Engineer: A phenylalanine stands out among the helical residues of this site, on a four helix bundle protein from the Bacteroidota/Chlorobiota group.

The target sequence is: MANELEDRLFNFSIRIIGGVRKLPNEKEYKVIAYQLIKSATSVGANYQEAQGAVSQADFTNKIGLCLKEIRETNYWIRIIIAIYHNEKTDWETLKQESNELKNILASIYNKMKLKK

The starting nanobody is: QVQLQESGGGLVQPGGSLRLSCAASGFSFSDYTMYWVRQAPEKGLEWVSTINANGRDTYYKDSVKGRFTVSRDNAKNTLYLQMNSLKPEDAAQYYCAKMYYDVDEDTGEVTKGIYRGQGTQVTVSS

Predicted structure:
Amino acid sequence: MANELEDRLFNFSIRIIGGVRKLPNEKEYKVIAYQLIKSATSVGANYQEAQGAVSQADFTNKIGLCLKEIRETNYWIRIIIAIYHNEKTDWETLKQESNELKNILASIYNKMKLKK
Amino acid sequence: QVQLQESGGGLVQPGGSLRLSCAASGFSFSDYTMYWVRQAPEKGLEWVSTINANGRDTYYKDSVKGRFTVSRDNAKNTLYLQMNSLKPEDAAQYYCAKMYYDVDEDTGEVTKGIYRGQGTQVTVSS
């Protein structure tokens, strides 16, 4: 059973893959595309693992990994925006979603760390 | 702390127009998707419209599509809903909303919630 955030992360991964498919078939874009797909899909994968966490500490650590990966994802998107001048509106939309997801995951992480 | 203040409601005749505003503070408004929702008497909260952080992507409930326009001014931290061709069924308390996710510290369960203001009443005379 998937929850709303789990579905949102899955859909984000699919949208990233769709965007990457449009990138030029040149060496620098291939390297960036590989890194972006890996980090973007890892956000959802780590969140999925958090659903099966064996302790509060394990859950928190898995959310921390999600944070690491979404920050990396945002970075690769920003590089694409800087060097690839097509589909700029679409890439800006992906950047904005990555930033919102980062804020969501940070909020979850911080609450677990503060135990309030 | 997230604060949302809606305004611009009132009484209009069928076919009339209103423009709702929502002043936002306590969070980085330009980073978040925003929503309009409404509640008629004895009914639950109903989604009306969504707008993404940069304002480019807008979505509408089918019954308001073509009549309502959502927009935002990120420099003023303000969300808008232009409502044209108003119908009696549009009468409701209107709220602007920001989604958040809450985690149960004991179980790790993540649930979605909303922040909303006090709302603004839209009344359409029959």

How do they meet?

Analyst: Every structure and binding outcome here is predicted rather than measured. Numbering runs sequentially along each chain. That phenylalanine, target F59, joins I108, K111 and M112 around V103 of the binder's CDR3 loop. Binder Y101 lies against target L5 and I104, while CDR1 meets target E100.

Engineer: Does I114F bind more tightly than our starting baseline?

Analyst: No, it is predicted to bind about as tightly, so the baseline stays. Neither side chain at this CDR3 position makes lasting contact with the target.

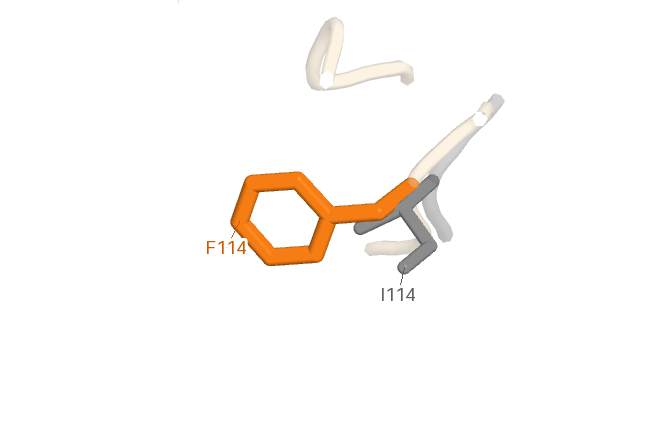
I114F, with the old side chain gray and the new orange; target residues, blue in these views, are too distant to appear. Here and below, any dashes link polar atoms that lie close in one sampled model; some don't hold up in repeat predictions, and the text doesn't count them.

Engineer: Does G108L give better affinity?

Analyst: Yes, predicted affinity is better, and this candidate becomes the baseline. The CDR3 glycine only grazes target F59, whereas leucine rests against both F59 and Q56. It probably covers hydrophobic surface that glycine leaves exposed.

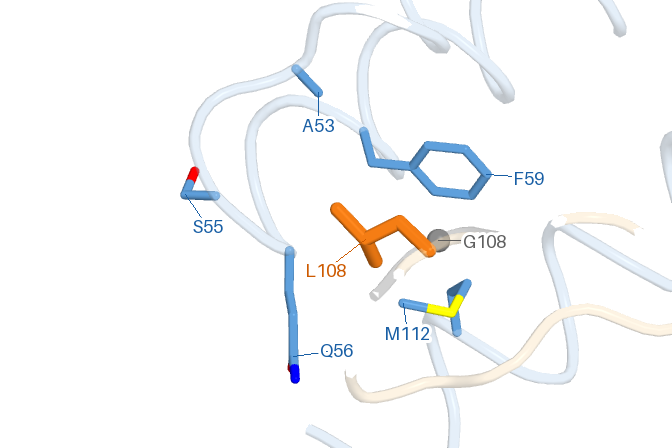
G108L beside target Q56, F59 and M112.

Engineer: Is T111S predicted to bind more strongly?

Analyst: No, it is expected to bind far more weakly. This CDR3 threonine has no stable target contact, yet the serine candidate cannot be placed reliably. An effect on loop shape is possible, but the contacts offer no explanation.

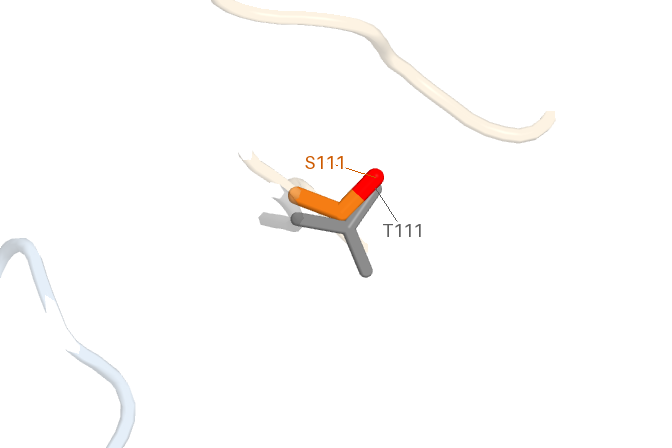
T111S overlaid on the earlier pose, with no target residue in range.

Engineer: How would E105P, L108M and T111R together change engagement?

Analyst: They leave modelled engagement about unchanged and are not kept. In CDR3, proline preserves the backbone hydrogen bond to target Q56 and the packing against K111 and K115. Methionine adds target S55 to leucine's partners, and arginine, like threonine, finds no lasting partner. Binder D106 gains a salt bridge to target K115, so extra contacts need not mean improvement.

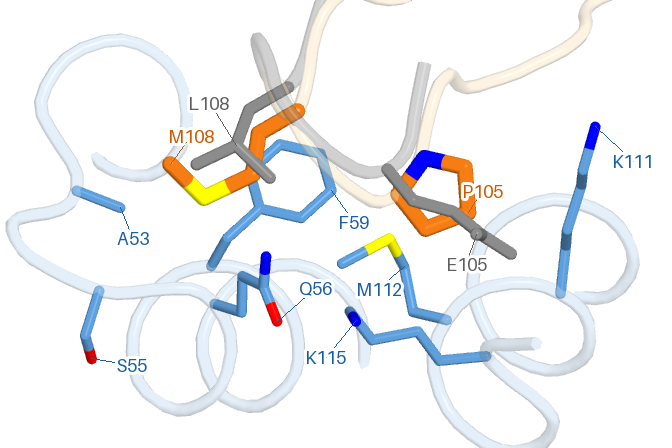
L108M and E105P with target S55, Q56, F59, K111 and K115.

Engineer: I only have budget for substitutions that improve binding. Does M99I qualify?

Analyst: It qualifies: predicted binding goes up, and I99 joins the baseline. Neither residue holds a target contact, and binder A53 stops packing against target Q96, so contacts don't explain the gain. A beta-branched side chain may steady the base of CDR3.

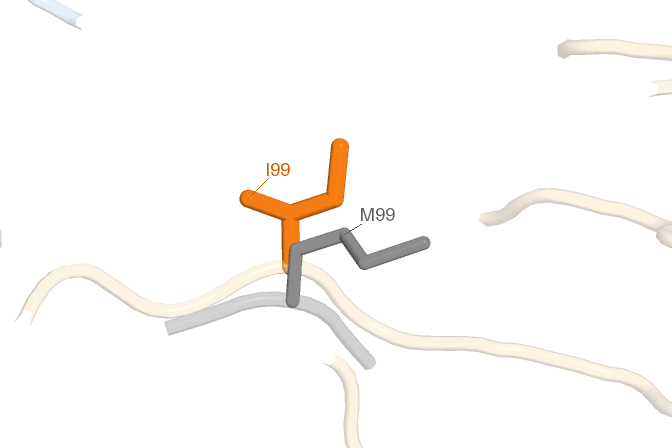
M99I, with no target residue near enough to draw.

Engineer: True or false: Y35V would impair recognition of the target?

Analyst: True, predicted recognition is severely impaired. This CDR1 tyrosine has no persistent target contact, but valine on this baseline leaves no dependable binding arrangement. The contacts don't reveal why.

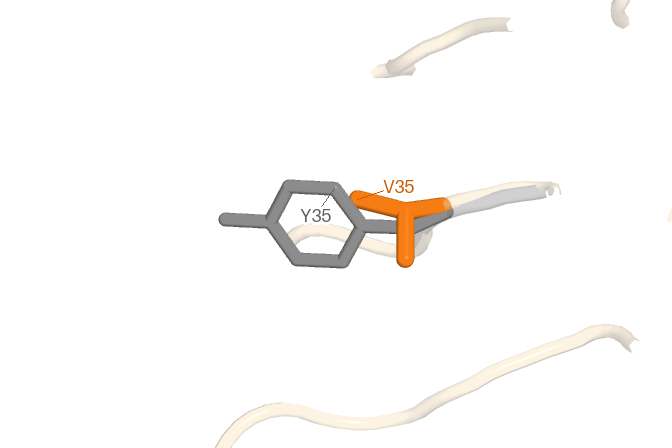
Y35V overlaid on the earlier pose, with no target residue nearby.

Engineer: With I99 in place, does T111S bind more tightly than the baseline?

Analyst: No, it is again predicted to bind far less tightly. Threonine still lacks a steady target partner, and serine again leaves the complex uncertain. The missing methyl group may matter within the binder itself.

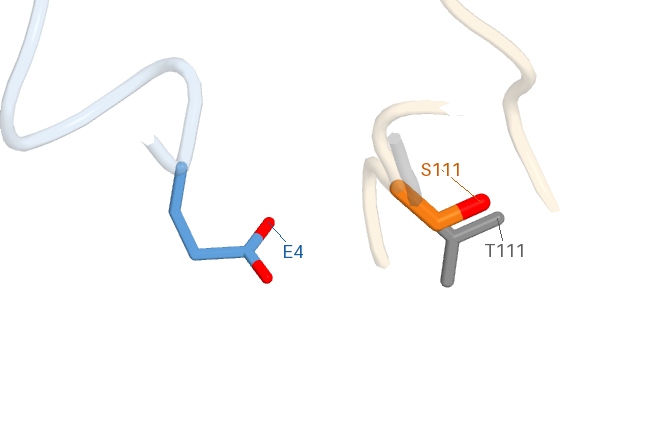
T111S overlaid on the earlier pose, near target E4.

Engineer: Does G113A give better affinity?

Analyst: No, computed affinity is poorer, so glycine stays. Neither residue engages the target consistently. Perhaps CDR3 needs glycine's small size or backbone freedom here.

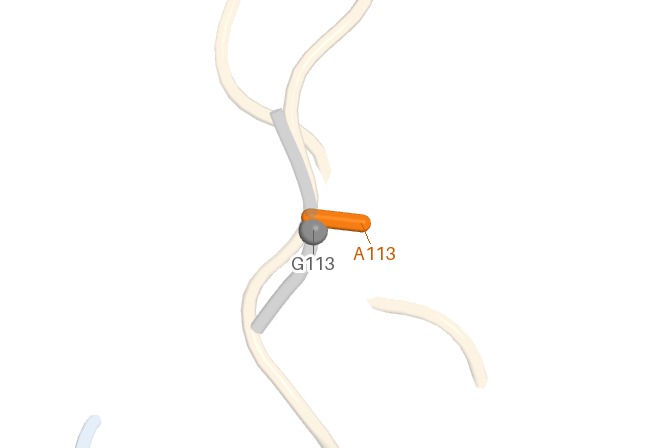
G113A, with no target residue close enough to show.

Engineer: Is Y32H predicted to bind more strongly?

Analyst: No, the prediction is much weaker binding. The CDR1 tyrosine lies against target E100. With histidine the binder shifts, that side chain merely brushes target G52, and binder Y101 loses its hydrogen bond to target R8. The larger ring probably helps set the binder's orientation.

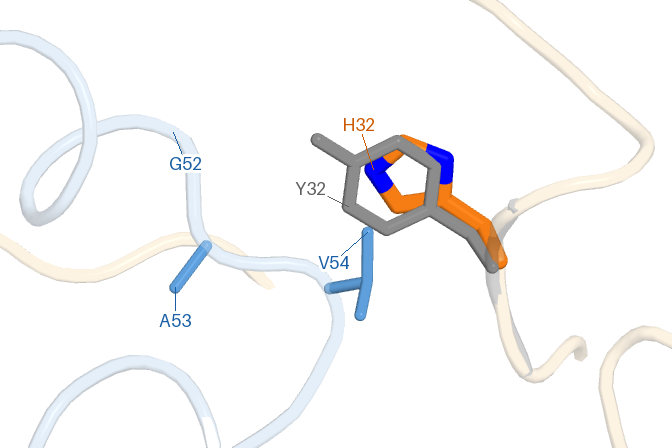
Y32H near target G52, A53 and V54, with the old binder overlaid on the new pose.

Engineer: How would D31N change engagement?

Analyst: It greatly weakens predicted engagement. This CDR1 aspartate only skims target N99 and E100, yet the similarly sized asparagine yields no reliable complex. The negative charge may matter, though those faint contacts don't show how.

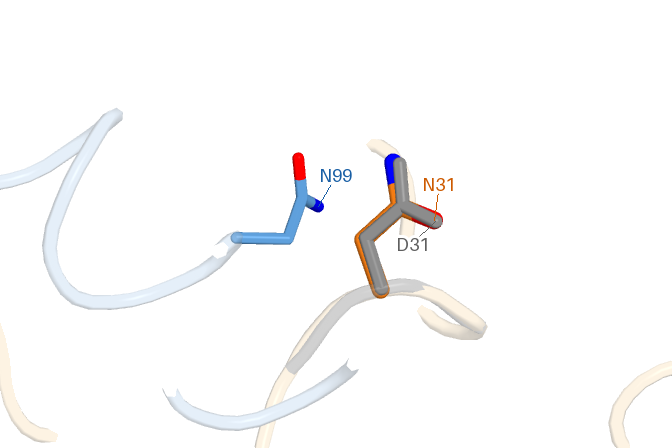
D31N overlaid on the earlier pose, beside target N99.

Engineer: Does combining Y35V, T111S and I114F qualify for my budget?

Analyst: It doesn't: predicted binding falls sharply. None of the original residues holds onto the target, and the candidate has no trustworthy placement. Y35V and T111S each fare badly alone, so either could be responsible.

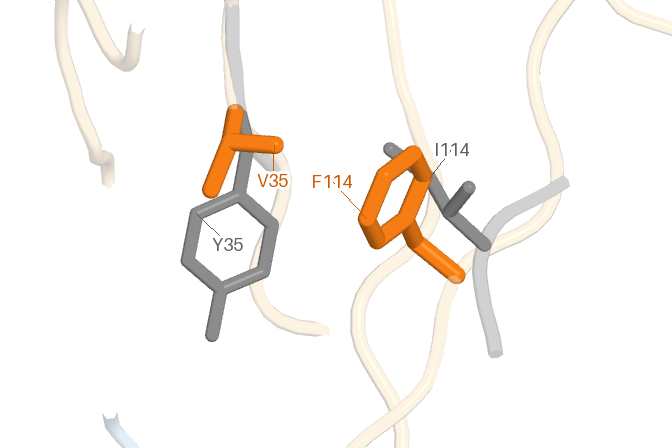
Y35V and I114F overlaid on the earlier pose, with no target residue in range.

Engineer: True or false: V110F would impair recognition?

Analyst: True, modelled recognition suffers greatly. The CDR3 valine sits against target I108, and phenylalanine reaches L5 and Y47 too. However, binder Y101 loses its hydrogen bond to target R8, and binder V103 its packing against target K111. The bulky ring seems to unsettle its neighbours.

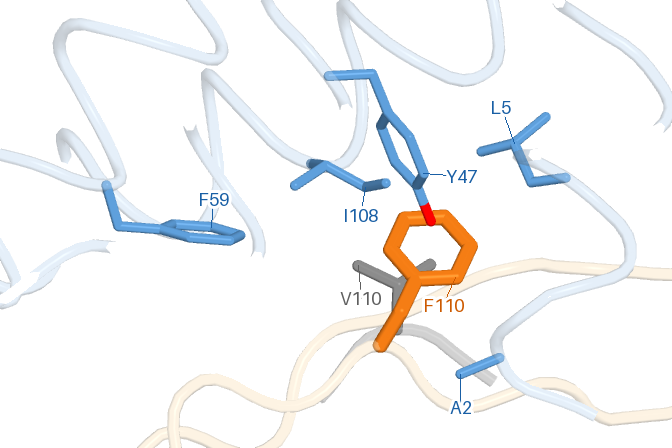
V110F among target L5, Y47, F59 and I108.

Engineer: Does Y101F bind more tightly than the baseline?

Analyst: No, far less tightly in the prediction. This CDR3 tyrosine rests on target L5 and I104 and hydrogen-bonds to R8. Phenylalanine lacks only the hydroxyl, yet no convincing complex emerges, which suggests that the polar link is important.

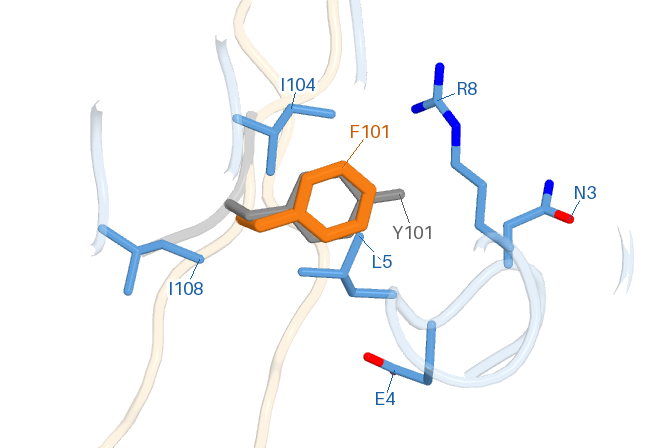
Y101F overlaid on the earlier pose, with target L5, R8 and I104.

Engineer: Does Y101P give better affinity?

Analyst: No, expected affinity is much poorer, and the binder's placement becomes uncertain. Proline offers neither the aromatic ring for target L5 and I104 nor the hydroxyl for R8, and it may also distort the loop.

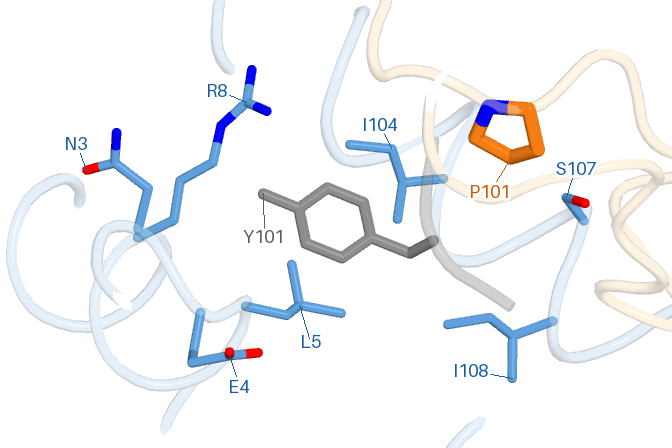
Y101P overlaid on the earlier pose, with target L5, R8, I104 and S107.

Engineer: Is a candidate with D57N, V103M and L108N predicted to bind more strongly?

Analyst: No, it is modelled as far weaker. In CDR2, N57 keeps the hydrogen bond to target T93 but loses the packing. Binder M103 retains target F59 and M112 while losing I108 and K111. Binder N108 still meets target F59 and now hydrogen-bonds to Q56, and binder A53 regains target Q96. A poorer fit at binder position 103 is plausible, but no substitution is isolated.

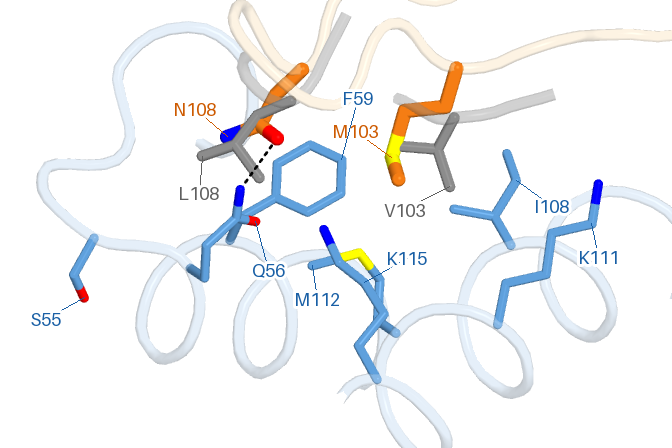
V103M and L108N with target Q56, F59, I108, K111 and M112.

Engineer: How would N52T, E105P and L108F change engagement?

Analyst: They weaken computed engagement drastically, leaving no credible pose. In the baseline, CDR2's N52 hydrogen-bonds to target Q96, binder E105 touches target K111 and pairs with K116, and binder L108 covers target Q56 and F59. Disturbing any of these could contribute.

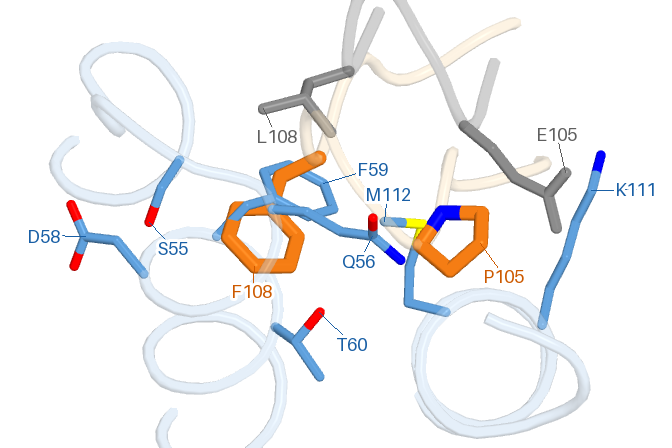
L108F and E105P overlaid on the earlier pose, with target Q56, F59 and K111.

Engineer: Do D31R, Y101D and E105P together earn a place in my budget?

Analyst: They don't: predicted binding drops steeply, and the complex is unresolved. They reverse a charge near target N99 and E100, remove the ring against target L5 and I104, and take away target K116's salt-bridge partner. Losing the tyrosine fits earlier outcomes, but its share cannot be separated.

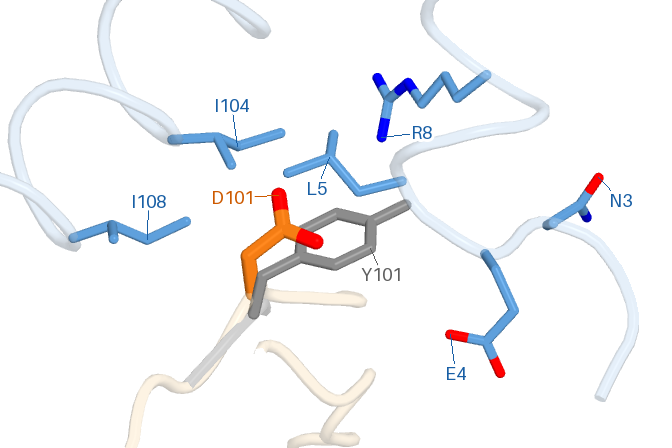
Y101D overlaid on the earlier pose, with target L5, R8 and I104.

Engineer: True or false: Y35V, E109K and I114F together would impair recognition?

Analyst: False, predicted recognition improves, and this becomes the baseline. None of the replaced residues has a steady target contact. Now F114 packs against target A2, V35 grazes it, and CDR3's K109 remains without a partner. Framework W47 gains target M1 and A2, and binder N54 replaces D57 in hydrogen bonding to target T93. On earlier baselines I114F alone is neutral and Y35V very harmful, while E109K is never tried alone, so the credit belongs to the combination.

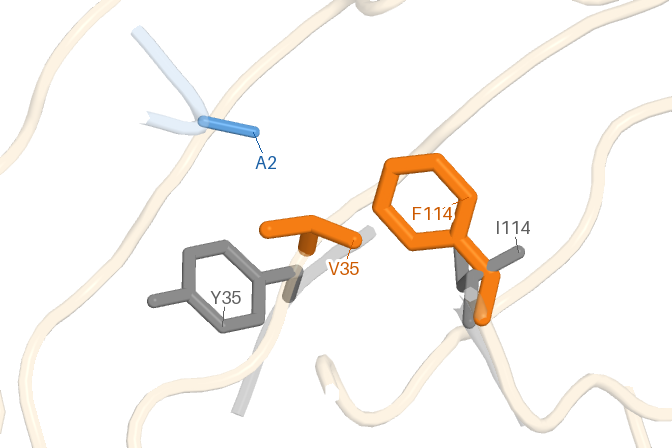
I114F and Y35V beside target A2.

Engineer: Which design is best overall?

Analyst: That candidate, carrying Y35V, M99I, G108L, E109K and I114F. It is predicted to bind far better than the start, with a confidently modelled interface.

Its sequence is: QVQLQESGGGLVQPGGSLRLSCAASGFSFSDYTMVWVRQAPEKGLEWVSTINANGRDTYYKDSVKGRFTVSRDNAKNTLYLQMNSLKPEDAAQYYCAKIYYDVDEDTLKVTKGFYRGQGTQVTVSS

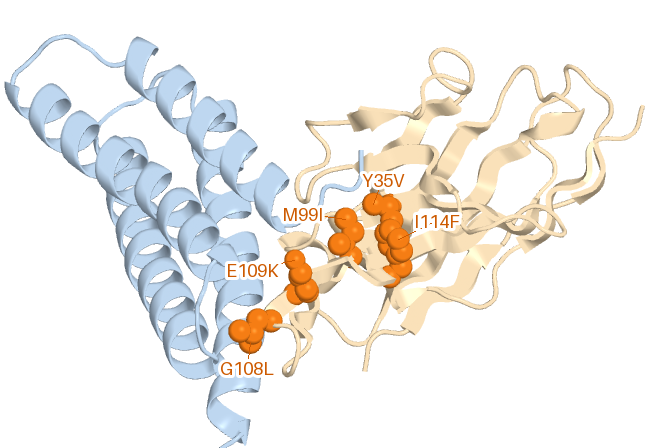
The final complex, with the target pale blue, the binder pale orange and side chains that differ from the start as orange spheres.

Engineer: What does this target want from a binder?

Analyst: The predictions favor hydrophobic CDR3 side chains of the right size: V103 against target F59, I108 and M112, leucine or perhaps methionine at binder 108 over target Q56 and F59, and a compact V110 against target I108. Binder 101 favors tyrosine, with its ring on target L5 and I104 and a hydrogen bond to R8.

Around that core, binder Y32 and T33 hold target E100, while binder D102, R56 and D57 form salt bridges with target K111, D90 and R15, respectively. Binder W47, I99 and F114 gather around target A2.

The predictions argue against replacing binder Y101, putting a ring at 110 or using histidine at 32. They also disfavor D31N, T111S and G113A, so little target contact does not make a position safe to change. Y35V is favored only alongside both E109K and I114F.